# Reading the interface between a minibinder and a Pseudomonas lipoprotein

The target was a Pseudomonas lipoprotein, or possibly one domain of it.

Target sequence: MKTRFSLSSSFLILLSLTGCAENMDAAKHDQPGESALYGSWHVAGVAVSDSGVQALGDDDPSFMGRRLSFSHDQLAWKASTDSTEDVCKGPVFHKLPAMSGAELEPQLHKLGIEKAVRYSVECKSGSWGPFDKETPAFFLAQDGSLALSWYDGGLLKLVRD

Starting binder: GRISPAQQLAILLAQRELIRALPPTDEGDRIRDNLLKLRAKLRREASVEVAEEIRAALERYRPFFGPREAEEAERLEAVLRA

Co-folded model of the target and the binder:
């Protein structure tokens, strides 16, 4: 009695799994870079450094629930008014090396964010946080979690509205 | 000119108390963010010019302070005058 049907069943199962993986891979071809940052967000976590002079604390109530809007044209807090505050017009994102912002790893760990792609941002006009071209402003994790580096050593976990 | 490390630390500590006193309103959040921005600037650059930017910001925001914020702002202004 040959086990030929058992082997055939095993191959069919493997082919089915391969097909599912290929569908997932096809979806990854549309995986967004910086465009994944666009949308409406709110603060759902705050992690601070241990400098001893920070004004903010972990999960600081002054930031929890604050709303942000990111688009191709503008990065802003929803409560922002024009020009004299952090409103970044014409944002340009630059992908940074994985070692960029390594001093923020303890805060990323507090927020449960691992293996994030790091982006700096430049503004055609205005400004966005205490950053320059070489410093990460955004940390975009593979699971879609987003962190924003902000003033006073604060790292903000963002979730979509 | 430059400010001393002792004055820089005193400014940072007094500014922290004002930032913590601001209410969680849209206006309070805007003032807090601007003070956090100036705080970060002072931490990078311990200069008389940045200290003056902080003092000028307090004057602009004075009309929006309640009693607790005004009390903390007076303490910060005293340190800035040093």
């Amino acid at each position: 009695m040959k086990t030929r049907f058992s082997l055939s069943s095993s191959f069919l199962i493997l082919l089915s799994l391969t097909g599912c993986a290929e569908n997932m891979d096809a979806a990854k071809h549309d995986q967004p870079g910086e465009s994944a940052l666009y949308g409406s967000w709110h603060v759902a976590g705050v992690a601070v450094s241990d400098s001893g002079v920070q004004a903010l604390g972990d999960d600081d109530p002054s930031f929890m629930g604050r709303r942000l809007s990111f688009s191709h044209d503008q990065l802003a807090w929803k409560a922002s008014t024009d020009s004299t505050e952090d409103v970044c017009k014409g944002p340009v994102f630059h992908k940074l090396p994985a070692m960029s912002g390594a001093e923020l790893e303890p805060q990323l760990h507090k927020l449960g964010i691992e293996k994030a792609v790091r982006y700096s941002v430049e503004c055609k006009s205005g400004s966005w946080g205490p950053f320059d071209k070489e410093t990460p402003a955004f940390f975009l994790a593979q699971d879609g979690s987003l962190a924003l580096s902000w003033y006073d050593g604060g790292l903000l976990k963002l979730v979509r509205d | 000119g430059r400010i001393s490390p002792a004055q820089q630390l005193a400014i940072l500590l007094a500014q922290r108390e004002l930032i913590r006193a601001l209410p969680p309103t849209d206006e309070g959040d805007r003032i807090r963010d601007n003070l956090l921005k100036l705080r970060a600037k002072l931490r990078r650059e311990a200069s008389v010019e940045v200290a003056e930017e902080i003092r000028a910001a307090l004057e602009r925001y004075r009309p929006f302070f309640g009693p607790r914020e005004a009390e903390e702002a007076e303490r910060l202004e005293a340190v800035l005058r040093a």

All structures and outcomes here were predicted by computer, with nothing measured in the laboratory.

## Helix 2 near target D152 and Y151

The first candidate, carrying the binder swaps R39D+R43D, was predicted to associate with the target far less readily than the starting design. Both arginines had formed salt bridges with target D152, while R39 also hydrogen-bonded to the backbone of target V53, and R43 to target S51. No reliable pose emerged, plausibly because two negative charges now faced an acidic partner.

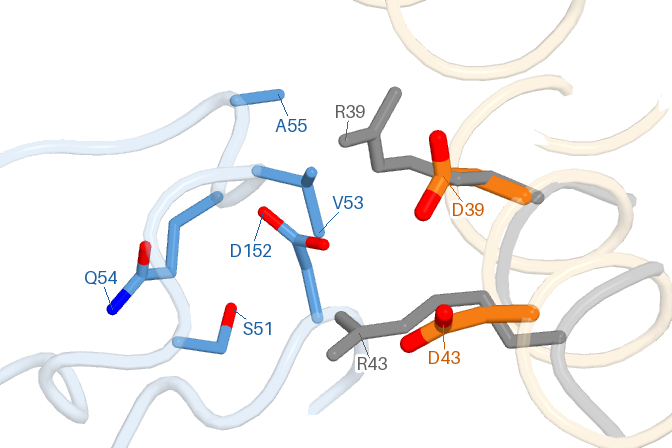
R39D+R43D laid onto the earlier pose near target S51, V53 and D152, with old side chains gray, new ones orange and target residues blue. Here and below, any dashes link polar atoms that lie close in one sampled model; the text goes by what most predictions agree on, which may be fewer bonds.

D29E+R39Q left the predicted hold much looser than at the start. Binder D29 had paired with target R66, and glutamate kept that charge, whereas glutamine at 39 gave up the charge facing target D152. That made R39Q the likelier cause, although the complex was too uncertain to inspect.

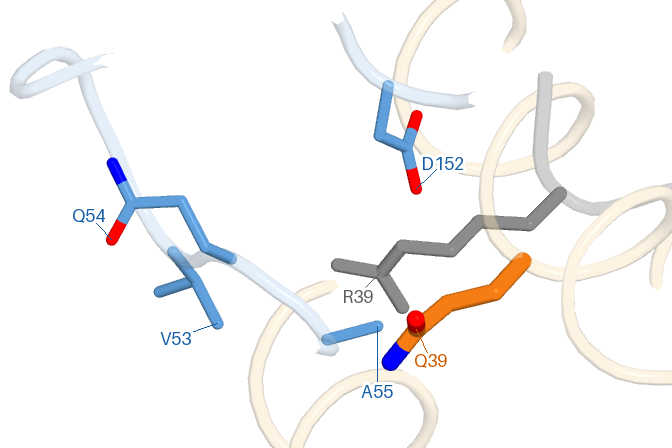
R39Q beside target V53, A55 and D152.

With K37R+A40T, the binder was expected to bind more tightly, and this candidate became the current lead. Binder K37 had rested against target Y151; arginine kept that contact, reached target E85 and formed a salt bridge with target D86. Binder A40 had only grazed the same tyrosine, whereas the larger threonine settled against it. Either swap could have outweighed the contacts lost between binder D26 and target A79 and between binder L36 and target Y151.

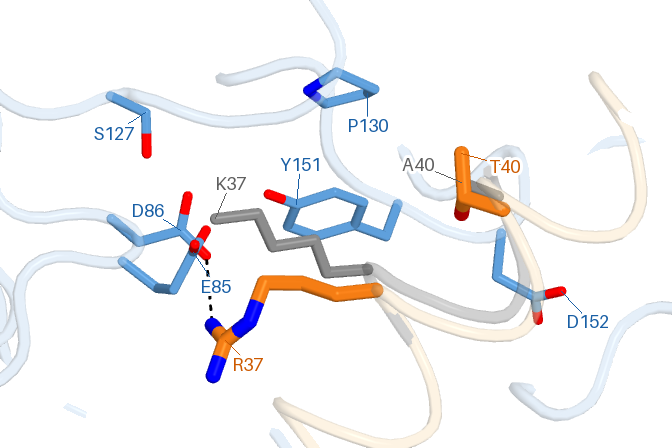
K37R+A40T near target E85, D86 and Y151.

## The binder loop and its flanking helices

For P24I+R75A, the predicted consequence was improved binding, and both swaps joined the current lead. Binder P24, in the loop after helix 1, had made no lasting contact, but isoleucine lay against target P61 and S62. Binder D26 and R30 also regained contact with target A79. Position 75, on helix 4, stayed out of the interface, so the new nonpolar loop contact was the more plausible explanation, though it was never tested alone.

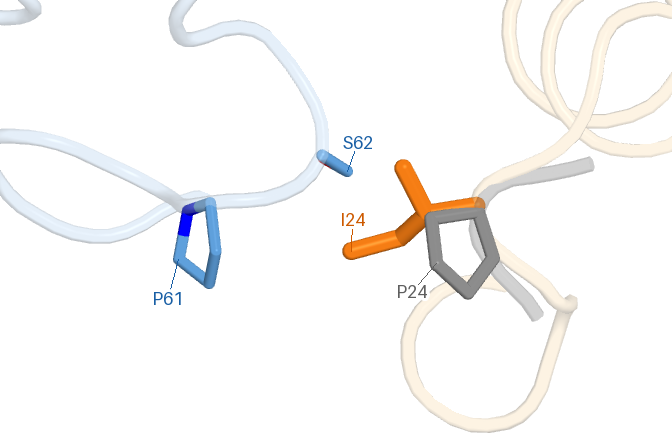
P24I beside target P61 and S62.

The R20Y+R30Q candidate was modelled as associating far less readily than the current lead. Binder R20 and R30 had hydrogen-bonded to the target backbone at A55 and A79 respectively, and R30 had also touched target T81. The replacements may have lacked arginine's reach as a hydrogen-bond donor, but there was no dependable structure to confirm this.

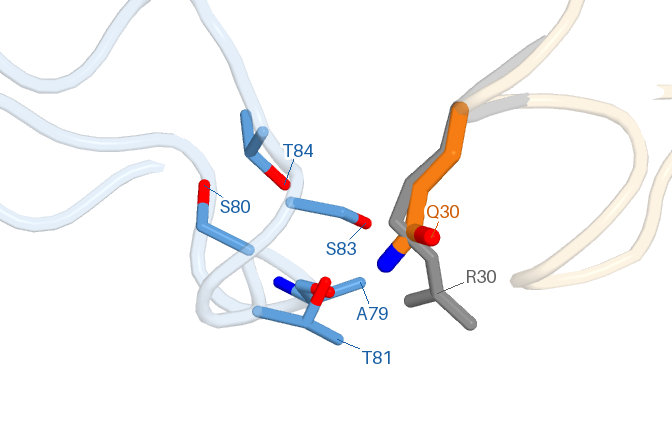
R30Q laid onto the earlier pose near target A79, S80 and T81.

L9M+I24Y+R32Q greatly loosened the computed hold. In the current lead, L9 only brushed target V53, while I24 and R32 both leaned on target S62. A bulky tyrosine or a shortened neighbor might have disturbed that shared patch, but the binder could not be placed with confidence.

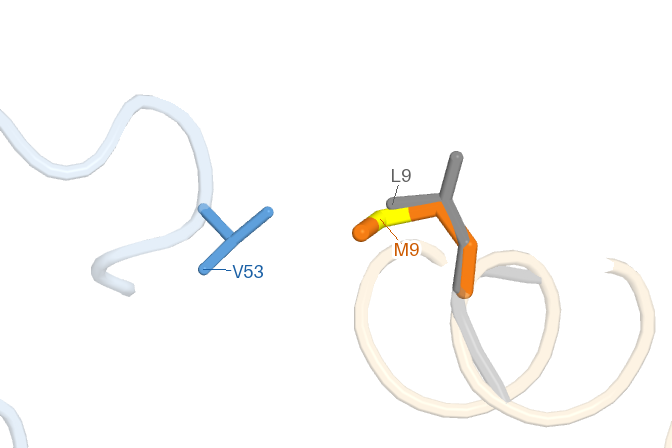
L9M laid onto the earlier pose beside target V53.

With R16S+I19Y+N34Y, the binder was expected to bind far less tightly. On helix 1, R16 had hydrogen-bonded to the backbone of target G52 and joined I19 against target A55; binder N34 had merely skimmed target E85. The new arrangement was unresolved, though serine was probably too short to replace arginine, and tyrosine at 19 may have been too large.

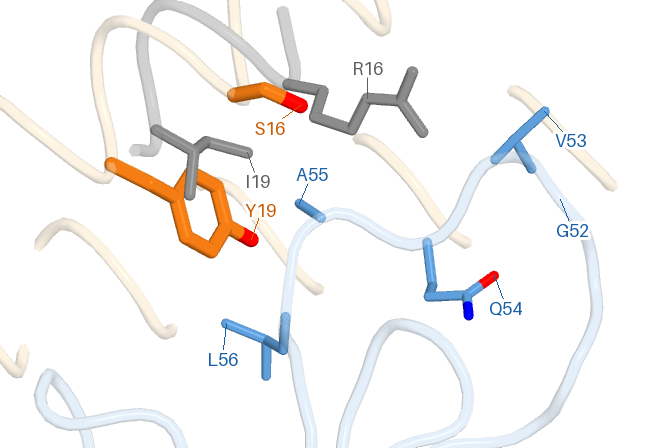
R16S+I19Y laid onto the earlier pose near target G52 and A55.

## Along helix 2

Predicted binding worsened with R37I+R39A. Isoleucine at 37 still touched target E85 and Y151, but alanine at 39 lost the arginine's links to target V53, A55 and D152. Binder D29 also lost its salt bridge to target R66, and binder D26 and R30 let go of target A79, although binder R16 gained target Q54. The contacts pointed toward the missing R39 without clearing R37I.

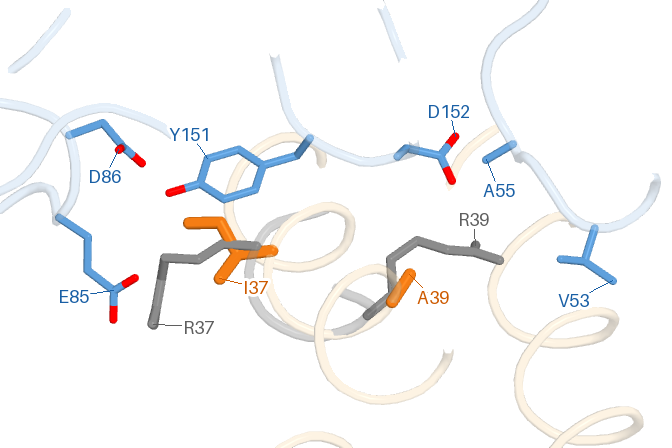
R37I+R39A near target V53, E85, Y151 and D152.

The L9T+D33I+L36Q candidate was predicted to associate much less readily, and yielded no trustworthy pose. Binder D33 had formed a salt bridge with target R66, and binder L36 had nestled among target L56, F63, Y151 and D152. Removing an acid from beside an arginine and putting an amide into a largely hydrophobic site could each have been costly.

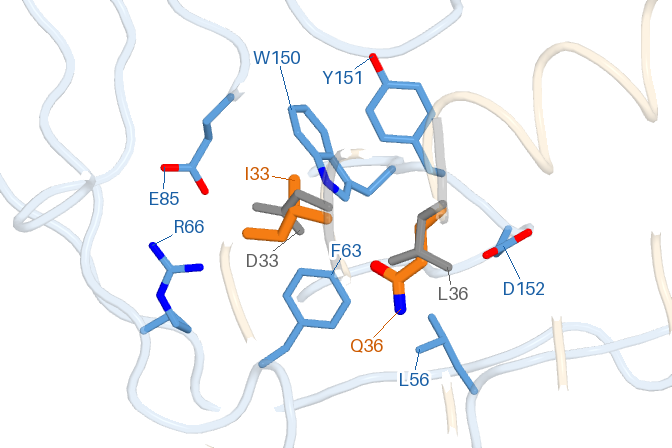
D33I+L36Q near target L56, F63, R66 and Y151.

R30F+R37Y left the modelled hold far looser. Binder R30 had bonded to the backbone of target A79, and binder R37 had lain against target E85 and Y151. Phenylalanine's side chain cannot donate a hydrogen bond, and tyrosine offers no positive charge to an acidic patch. Both were possible reasons, since the new contacts could not be established.

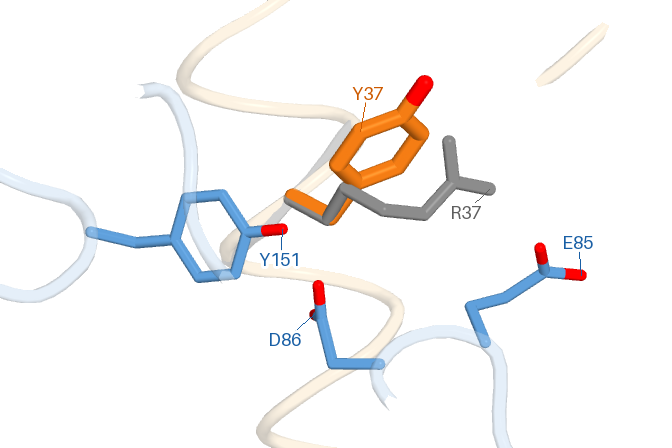
R37Y laid onto the earlier pose near target E85, D86 and Y151.

With I24V+D26L+L36I, the binder was expected to bind much less tightly. The smaller valine kept target P61 but lost S62, and neither L26 nor binder R30 retained the earlier link to target A79. Isoleucine at 36 kept target F63, Y151 and D152 but lost L56, perhaps because it branches closer to the backbone than leucine does. New contacts from binder R16 to target Q54 and binder T40 to target P130 did not compensate. Even conservative swaps, it seemed, could spoil a close fit.

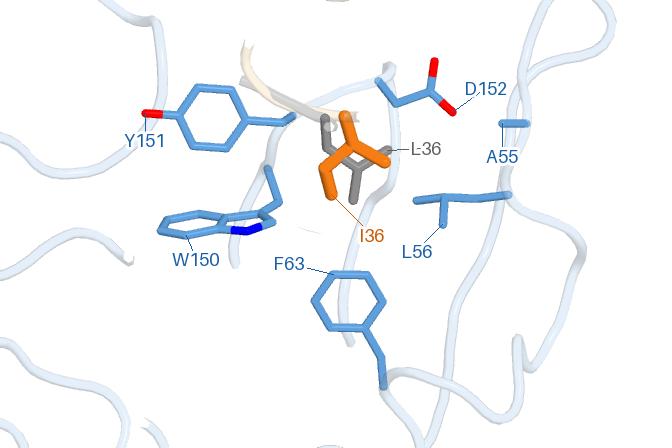
L36I among target L56, F63, Y151 and D152.

The computed consequence of R16F+R30M+R44H was a large decline in binding. Phenylalanine still touched target A55 but lost the hydrogen bond to target G52. Methionine gave up target A79 and T81, only grazing S83 and T84, and histidine lost a faint contact with target P130. Binder R20 also released the backbone of target A55, suggesting that nonpolar contact was a poor substitute for these hydrogen bonds.

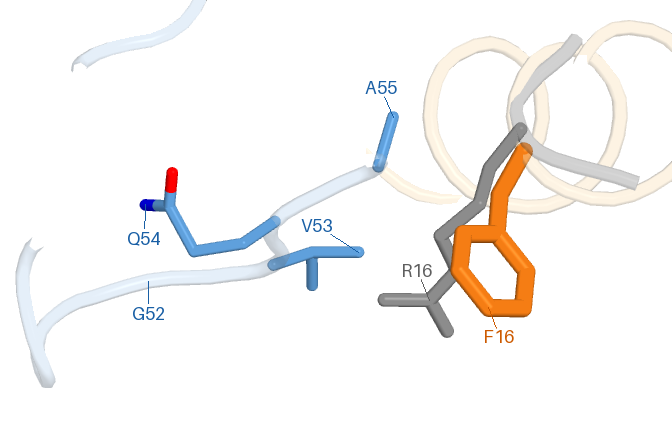
R16F beside target G52, Q54 and A55.

The L36E+R37H candidate was predicted to associate far less readily, with no convincing placement on the target. Glutamate put a charge where leucine had met target L56 and F63, and burying an unpaired charge is generally costly. Histidine, shorter than arginine and mostly neutral, probably also suited target E85 less well.

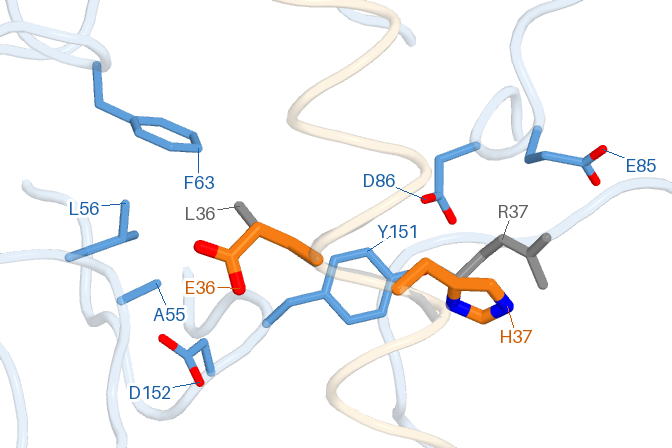
L36E+R37H laid onto the earlier pose near target L56, F63, E85 and Y151.

## Around target S51 and V53

L9V+Q15S+E27Q left the predicted hold tighter, and all three swaps entered the current lead. Valine at 9 brushed target V53 just as leucine had, and binder positions 15 and 27 made no stable contact before or after. Elsewhere, binder L12 and L13 closed onto target V53 and binder R16 onto target Q54, while binder D26 and R30 lost target A79. Helix 1 may have settled differently, but the swapped residues' own contacts did not explain the gain.

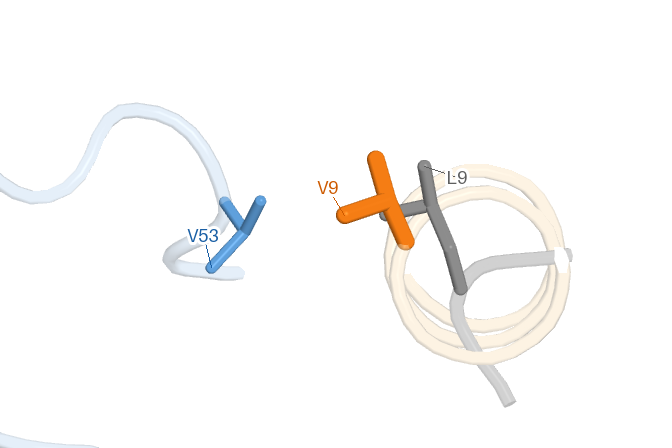
L9V beside target V53.

With R39V+V48T, the binder was expected to bind less tightly. Valine at 39 scarcely reached target D152, losing the salt bridge along with the links to target V53 and A55. Binder position 48, on helix 3, remained outside the interface, so suspicion again fell on the loss of R39.

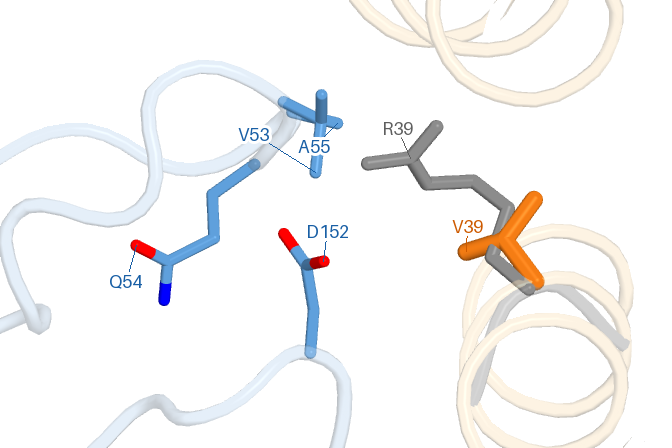
R39V near target V53, A55 and D152.

For I24N+R43P, predicted binding worsened sharply. Asparagine kept target S62 but lost P61, and proline retained none of R43's bonds to target S51 and D152. Proline also lacks the backbone amide hydrogen that helices use, so it may have distorted helix 2.

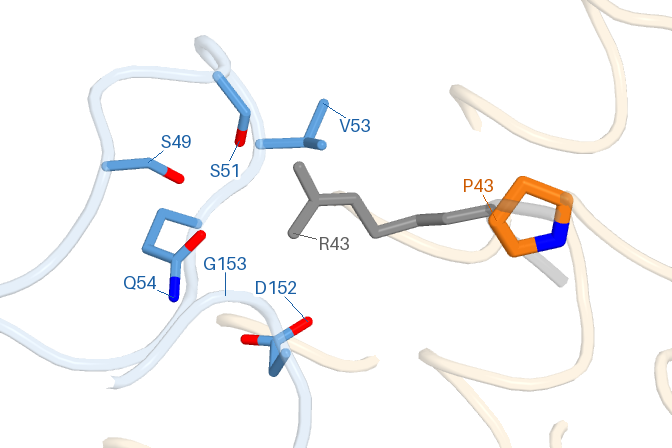
R43P near target S51 and D152.

## The interface as a whole

The best design combined K37R+A40T, P24I+R75A and L9V+Q15S+E27Q. It was predicted to bind far better than the start, with a confidently modelled interface.

Final binder: GRISPAQQVAILLASRELIRALPITDQGDRIRDNLLRLRTKLRREASVEVAEEIRAALERYRPFFGPREAEEAEALEAVLRA

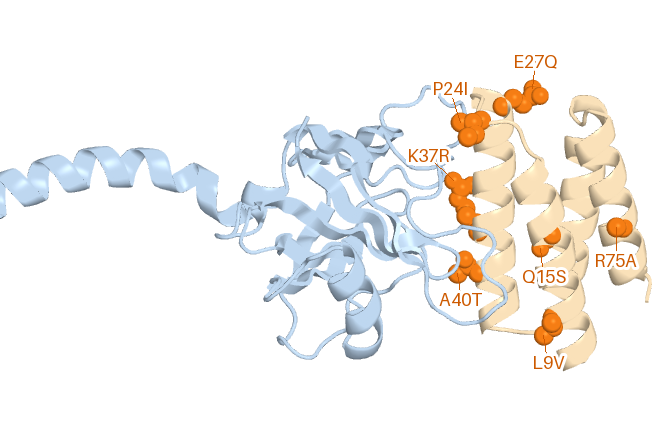
The final complex, with the target pale blue, the binder pale orange and side chains that differ from the start as orange spheres.

The predictions favored a helix 2 with a hydrophobic center and complementary charges on either side. Binder L36 fitted against target L56 and F63, binder R39 and R43 paired with target D152, and binder D33 paired with target R66. Binder R37 met target E85 and D86, and joined the compact T40 against target Y151.

On helix 1, the predictions favored arginines at 16 and 20 to reach the target backbone, with nonpolar L12, L13 and I19 covering target V53 and A55. In the binder loop, isoleucine at 24 spanned target P61 and S62, whereas valine and asparagine each reached only one. Contacts with target A79 appeared dispensable in the final design, although every candidate that replaced binder R30 fared far worse.

Because swaps always came in groups, these preferences remained inferences. On that footing, the predictions argued against removing or reversing the charges facing target D152, making binder position 36 polar or changing its branching, trading interface arginines for aromatic rings, and putting proline into helix 2.